# Fitting a minibinder to Mini-ribonuclease 3

A tyrosine sits on one of the helices of Mini-ribonuclease 3, an RNA-processing enzyme from the Terrabacteria group. Its side chain combines a broad aromatic ring with a polar tip, and the site around it is similarly mixed, with hydrophobic, acidic and basic residues. This site is the target for a ranked series of variants of an 81-residue helical minibinder.

Target sequence: MLVMVMKSENPLVMAYMGDAVYELYIREYLIKSGICKAGDLQKSSLDYVSAKSQRKHLERLEDESFLTEEEIDIVKWGRNAKGAKTKHADIVTYRLATGFEALIGKLYFEGKIERIKDIVNFIVGG

Starting binder sequence: NPLTPAQERLLRFVRRLQAAARAGDRARFIDIVRELEREPGPDALELVLIARKALRDPDPIEGARDFLDNSDEFARENFGQ

Here is the predicted structure of the unmutated complex.
Amino acid sequence: MLVMVMKSENPLVMAYMGDAVYELYIREYLIKSGICKAGDLQKSSLDYVSAKSQRKHLERLEDESFLTEEEIDIVKWGRNAKGAKTKHADIVTYRLATGFEALIGKLYFEGKIERIKDIVNFIVGG
Amino acid sequence: NPLTPAQERLLRFVRRLQAAARAGDRARFIDIVRELEREPGPDALELVLIARKALRDPDPIEGARDFLDNSDEFARENFGQ
Repeated sequence: MLVMVMKSENPLVMAYMGDAVYELYIREYLIKSGICKAGDLQKSSLDYVSAKSQRKHLERLEDESFLTEEEIDIVKWGRNAKGAKTKHADIVTYRLATGFEALIGKLYFEGKIERIKDIVNFIVGG
Repeated sequence: NPLTPAQERLLRFVRRLQAAARAGDRARFIDIVRELEREPGPDALELVLIARKALRDPDPIEGARDFLDNSDEFARENFGQ
């Protein structure tokens, strides 16, 4: 019952944290791969951190059954944070990316750092 | 109902960001987001997330359109605008 009193469970708040955490591990990957100029790091990061890239990576994670049912539910929770949306196709991409980041943020607050690393390694390892 | 001072500040951010998006002025849009990131509370956080996603869209026309649509909804849901 006391857990239900906590008001911090907001998918946008989770996506806010997940945005930073995911970018942290992507930056670590890119630097370790040998990219040393800041402009090149920024260009390369868009393959991973943009909404369209995150949608692509999420679709691959789902297609290869890498995510658990609980994790898929967190993605849906983040995707549907605002309820009904316009019929505009671009909103689907934005919502899917928010769902992905909500998953990363939720895993972070649950202390599941190794799971976050597993997901990032899947994404960058192709 | 009249808006609180915090709500009025956020609505002004929405209007400023929309103007920059309509103008295609990415540098101004980014500067406004940096100011917005200093605003407290979950409504400001929601607007930051909407704006950041639009900036990450590799197609700037689609990014601007998405921002305009989502920020109109944000204003309606949070301010009755």

Every structure and change in binding described here is a computational prediction, not an experimental observation. Each candidate makes one or more swaps in the working design, the best binder up to that point. Swaps always refer to binder residues.

## Binder helices 3 and 4

Q: What happens when the starting binder takes K53R on helix 3, with R65K and E73L on helix 4?

A: Predicted affinity stays about the same. Two swaps preserve a positive charge, and the third replaces an acid with a hydrophobic side chain. Neither binder can be placed reliably on the target, so there are no contacts to compare. The start remains the working design.

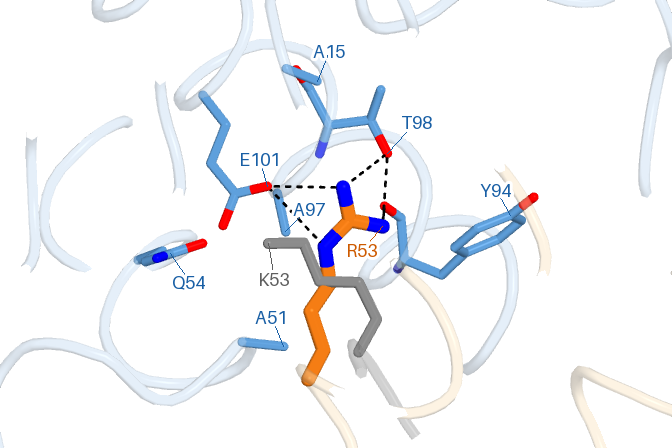
K53R near target A51, Y94 and E101, with the old side chain in gray, the new one in orange and target residues in blue. The close-ups each come from a single predicted structure, whose polar contacts are dashed; the discussion ignores those that don't recur across predictions.

Q: What does L49V, on helix 3, do by itself?

A: The candidate is predicted to bind more weakly. Valine is shorter than leucine and less suited to a helix, and either could matter, but both placements are too uncertain for contacts to explain the result. The leucine stays.

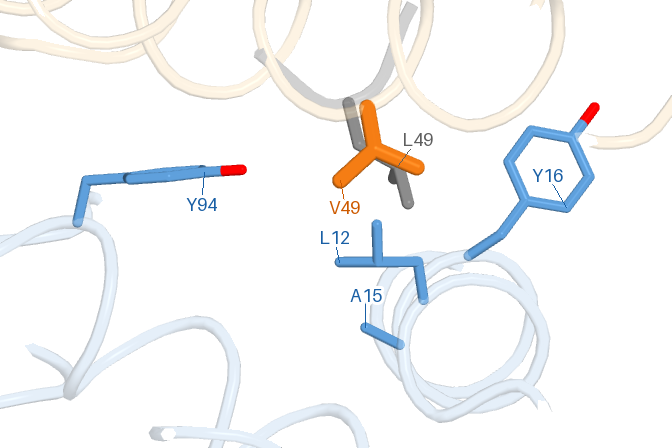
L49V beside target L12, A15, Y16 and Y94.

Q: How does the binder fare with R52F on helix 3 and D69T on helix 4?

A: Predicted affinity falls. Each swap removes a charge, one in exchange for an aromatic ring and the other for a small polar group. With the binding arrangement still unresolved, the cause is unclear, and neither swap is kept.

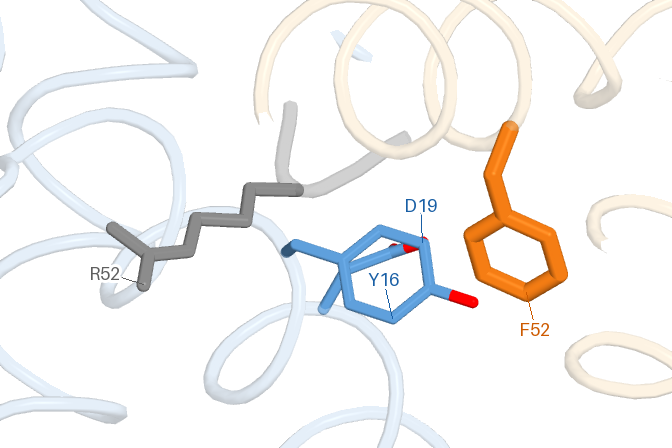
R52F near target Y16 and D19, with the old binder superimposed on the new pose.

Q: What about R56K on helix 3 together with E73H on helix 4?

A: The modelled interaction gets stronger, and the binder now takes a well-defined position. Its K56 forms salt bridges with target D19 and E23, while its H73 only grazes target R95. Those two acids lie about a helical turn apart, a natural setting for lysine's positive tip. That makes K56 the likelier contributor, although the swaps are not tested separately. Both enter the working design.

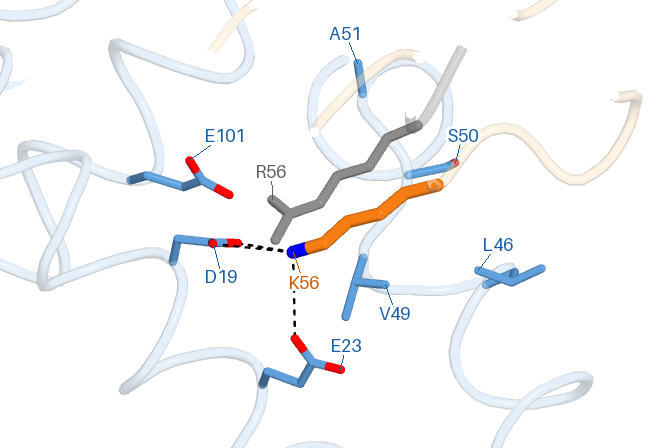
R56K among target D19, E23, L46 and E101.

## Around target D90 and Y94

Q: What follows from I50V on helix 3 and H73K on helix 4?

A: Predicted affinity falls, and the placement becomes uncertain again. In the working design, binder I50 rests against target Y94, and binder H73 lies at the edge of target R95. Valine may cover less of the ring, and lysine may be repelled by the arginine. Both swaps are dropped.

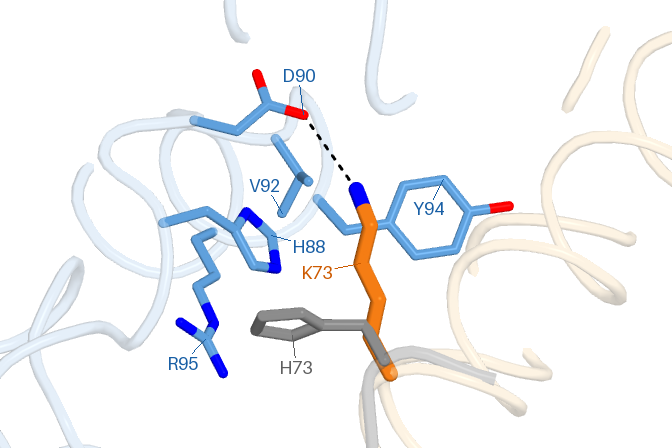
H73K near target H88, D90, Y94 and R95.

Q: What is the effect of D69I alone, on helix 4?

A: This candidate is predicted to bind more tightly. The aspartate has no consistent partner, whereas isoleucine packs against target H88 and D90. Elsewhere, binder R65 gains a salt bridge to target D90, and binder E46 loses one to target R95. The swap probably helps by adding packing surface while removing a negative charge near a target acid. I69 is carried forward.

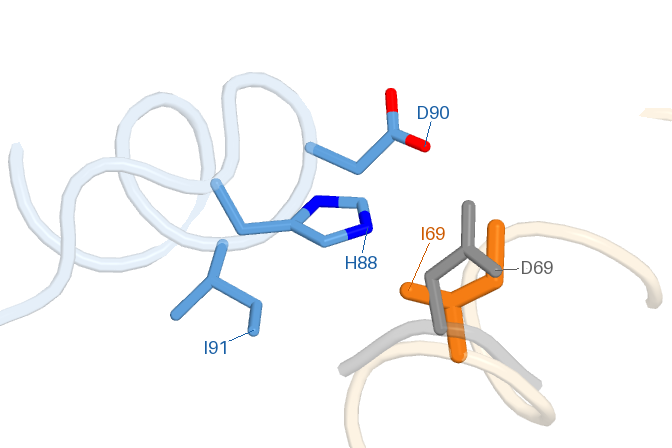
D69I alongside target H88, D90 and I91.

Q: How do D57E, in the loop after helix 3, and D66A, on helix 4, change things?

A: Predicted affinity rises. Both aspartates give up salt bridges to target K52, and binder D66 also loses its packing on target Y94. Their replacements make only light contact, E57 with target S50 and K52, and A66 with target D90.

However, binder D66 sits close to the like charge of target D90, and relieving that repulsion may outweigh the losses. Binder N70 also gains a hydrogen bond to that target residue's backbone, though binder R65 now lies near the positive target K52. Both swaps are kept and share the credit.

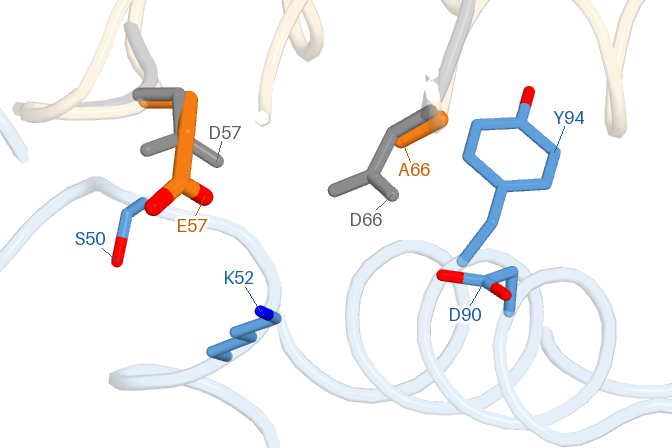
D66A and D57E with target S50, K52, D90 and Y94.

## Along helix 3, the loop and the neighboring helix

Q: What comes of pairing R52I on helix 3 with P58V in the loop?

A: The modelled interaction gets far weaker, with no dependable placement. Binder R52 only brushes target Y16 and D19 beforehand, while binder P58 packs against target L46. Proline restricts the backbone, so replacing it may loosen the loop close to binder K56, but R52I could also contribute. The working design is unchanged.

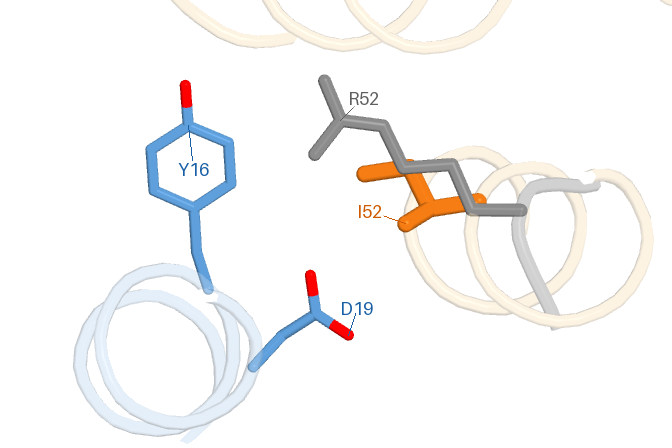
R52I next to target Y16 and D19.

Q: How does the site respond to two aromatic swaps, I50F and N70W?

A: The candidate is predicted to bind more weakly. Phenylalanine packs on target Y94 as isoleucine does. Tryptophan keeps the asparagine's contact with target I91 but loses both target Y94 and the hydrogen bond to target D90. Packing on that aspartate also shifts from binder I69 to A66. The rings may be too bulky for a close fit here, and neither is retained.

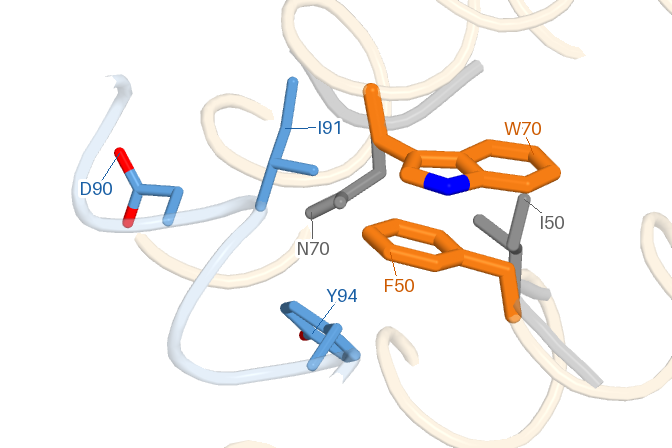
N70W and I50F beside target D90, I91 and Y94.

Q: Where do L45I, K53T and H73I leave the binder?

A: Predicted affinity is essentially level. Binder L45 covers target L12, V13 and Y16, whereas I45 reaches only L12. Binder K53 packs on target A51 and Y94, hydrogen-bonds to Q54 and pairs with E101, but threonine merely skims the first two. Binder K56 also loses its bridge to target E23.

In return, binder I73 extends the histidine's contact with target I91 to T86 and H88, and binder V48 and L49 gain packing. Gains and losses may cancel, so no swap is shown to be harmless alone. None is adopted.

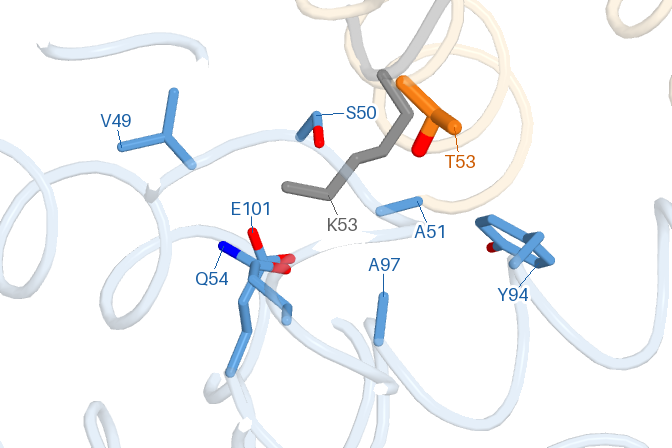
K53T among target A51, Q54, Y94 and E101.

Q: What happens with L45V, E57W and I69K?

A: Predicted affinity falls steeply, and the binder has no clear position. Valine shortens the side chain covering target L12, V13 and Y16. Tryptophan adds bulk where glutamate scarcely meets target S50 and K52, and lysine puts a charge where isoleucine packs on target H88, D90 and I91. Disturbing two packing patches is a plausible cause, though the effects cannot be separated. All three are set aside.

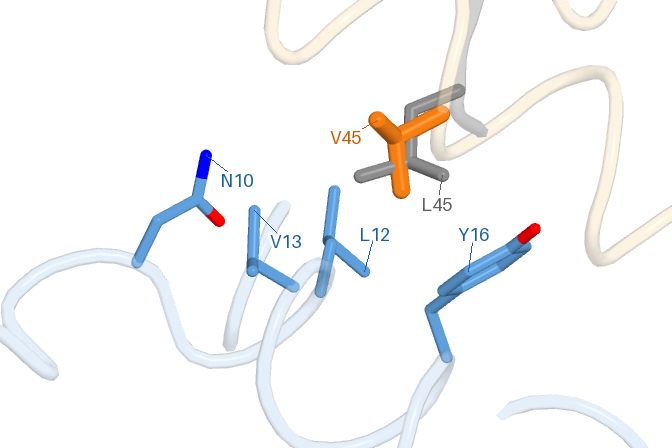
L45V near target N10, L12, V13 and Y16.

## Around target K82 and R95

Q: What do N70V, E77I and a return to glutamate, H73E, do on helix 4?

A: The candidate is predicted to bind more tightly. Valine gives up the asparagine's hydrogen bond to the target D90 backbone, but packs on that residue as well as target I91 and Y94. Binder E73 keeps the histidine's contact with target I91 and takes over the salt bridge to target R95 from binder E77, whose replacement hardly reaches the arginine. Compact packing beside a relocated charge pair may explain the gain. All three join the working design.

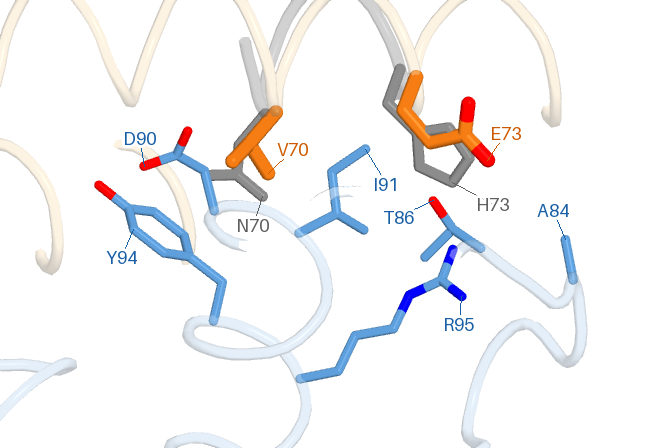
N70V and H73E with target D90, I91, Y94 and R95.

Q: How does the combination of E46Y and E57W fare?

A: The modelled interaction gets much weaker, and the placement is no longer reliable. Binder E46 lies against target L12 and K82 and forms a salt bridge with the lysine, which tyrosine cannot replace. Binder E57 has only a glancing contact with target K52, but tryptophan there appears in an earlier large drop too, so it may share the blame. Neither swap stays.

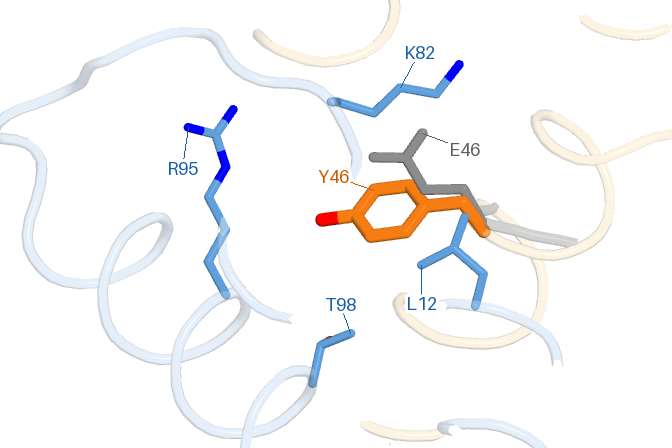
E46Y near target L12, K82, R95 and T98, with the candidate overlaid on the earlier design's pose.

Q: And E46F, accompanied by L10A on helix 1 and S71A on helix 4?

A: Predicted affinity falls sharply, leaving the complex poorly defined. Phenylalanine cannot supply the glutamate's charge to target K82 either. Binder L10 and S71 have no lasting target contacts, though trimming them could disturb the binder's own fold. The candidate is discarded.

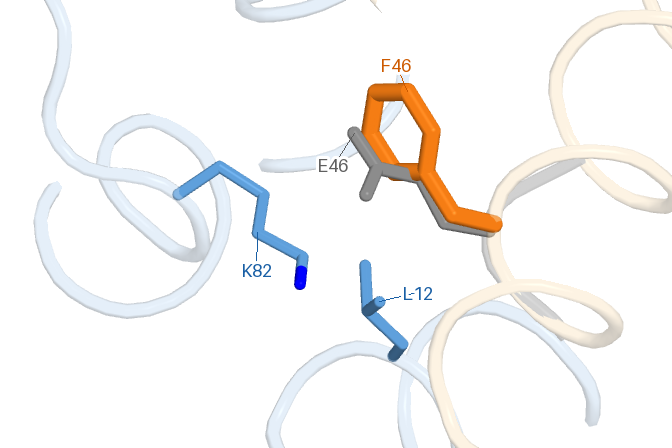
E46F beside target L12 and K82, with the candidate overlaid on the earlier design's pose.

Q: What is the result of E46Q with E73F?

A: This candidate is predicted to bind far more weakly and cannot be positioned with confidence. The swaps remove the acids that pair with target K82 and R95. Glutamine nearly preserves glutamate's shape, which suggests that charge matters at binder position 46, but the ring at 73 prevents a clean test. Both glutamates remain.

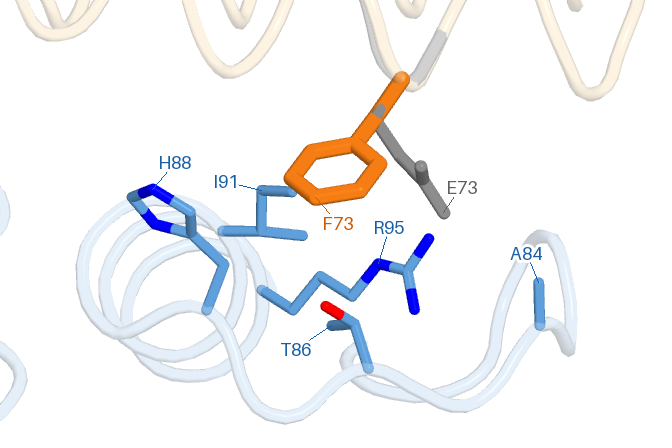
E73F near target T86, H88, I91 and R95, with the candidate overlaid on the earlier design's pose.

## Helix 4 opposite target D90 and I91

Q: What does R65K do on its own?

A: The modelled interaction holds about steady. The arginine's salt bridge to target D90 disappears, the lysine finds no regular partner, and binder E62 loses its bridge to target K52. These pairs appear to add little, perhaps because water competes for them. The working design keeps R65.

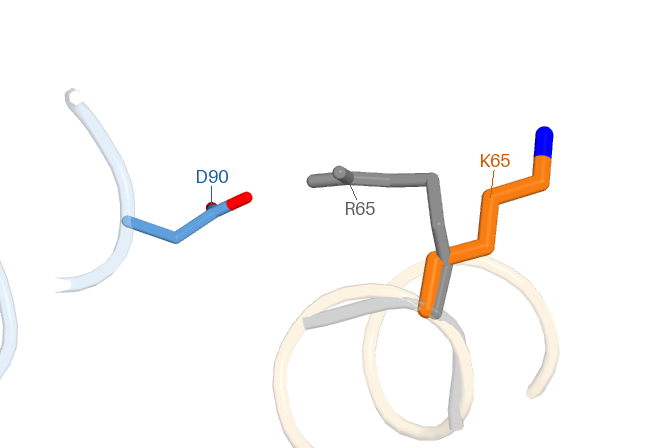
R65K opposite target D90.

Q: What happens when D43A on helix 3 accompanies two reversals, V70N and E73H?

A: Predicted affinity falls. Alanine loses the aspartate's salt bridge to target K82, and histidine loses the glutamate's bridge to target R95. Asparagine restores the hydrogen bond to the target D90 backbone, apparently without making up the difference. Binder K53 also trades contacts with target A97 and T98 for hydrogen bonds to V49 and Q54, and the backbone of binder A54 loses its bond to target Y94. The missing bridges are a reasonable explanation, and none of the swaps is kept.

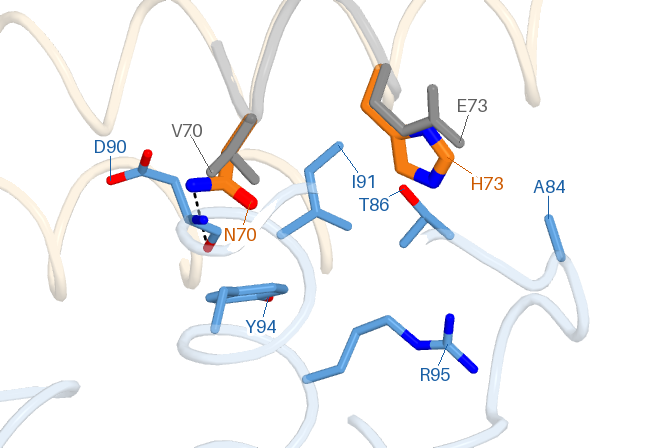
V70N and E73H alongside target D90, I91, Y94 and R95.

## The whole interface

The best design overall is the candidate that adds N70V, H73E and E77I, and it is predicted to bind far more tightly than the start. Its net changes are R56K, D57E, D66A, D69I, N70V and E77I, since position 73 returns to its original glutamate.

Final binder sequence: NPLTPAQERLLRFVRRLQAAARAGDRARFIDIVRELEREPGPDALELVLIARKALKEPDPIEGARAFLIVSDEFARINFGQ

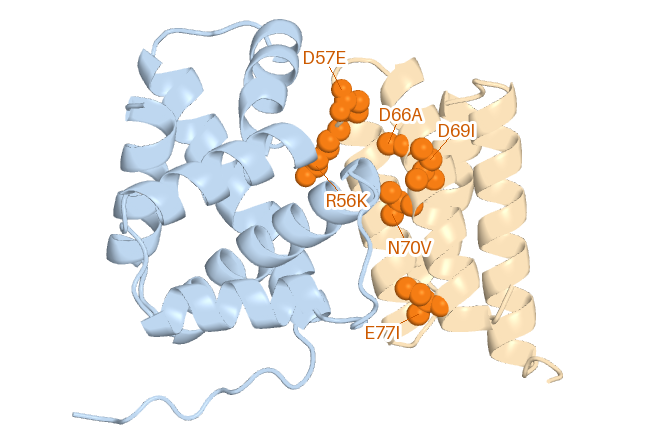
The final complex, with the target in pale blue, the binder in pale orange and side chains that differ from the start as orange spheres.

The predictions favor modestly sized hydrophobic side chains across two patches. Binder L45 and L49 cover the area around target L12 and Y16, while binder I50, A66, I69 and V70 fit along the stretch from target H88 to Y94. In the loop, binder P58 rests on target L46. Single swaps support leucine over valine at 49 and isoleucine over aspartate at 69, while the other preferences rest on grouped swaps and contacts.

Around that packing, the predictions favor complementary charges: lysine at binder 56 for target D19 and E23, acids at binder 43 and 46 for target K82, and glutamate at binder 73 for target R95. Binder K53 and R65 also form salt bridges, but seem more replaceable.

They argue against acids at binder 66 and 69 near target D90, large rings at 50 and 70 together, and probably tryptophan at 57 or the loss of proline at 58. They also favor leaving the negative charge at binder 46 in place, since every candidate that removes it, always alongside other swaps, is predicted to bind far more weakly.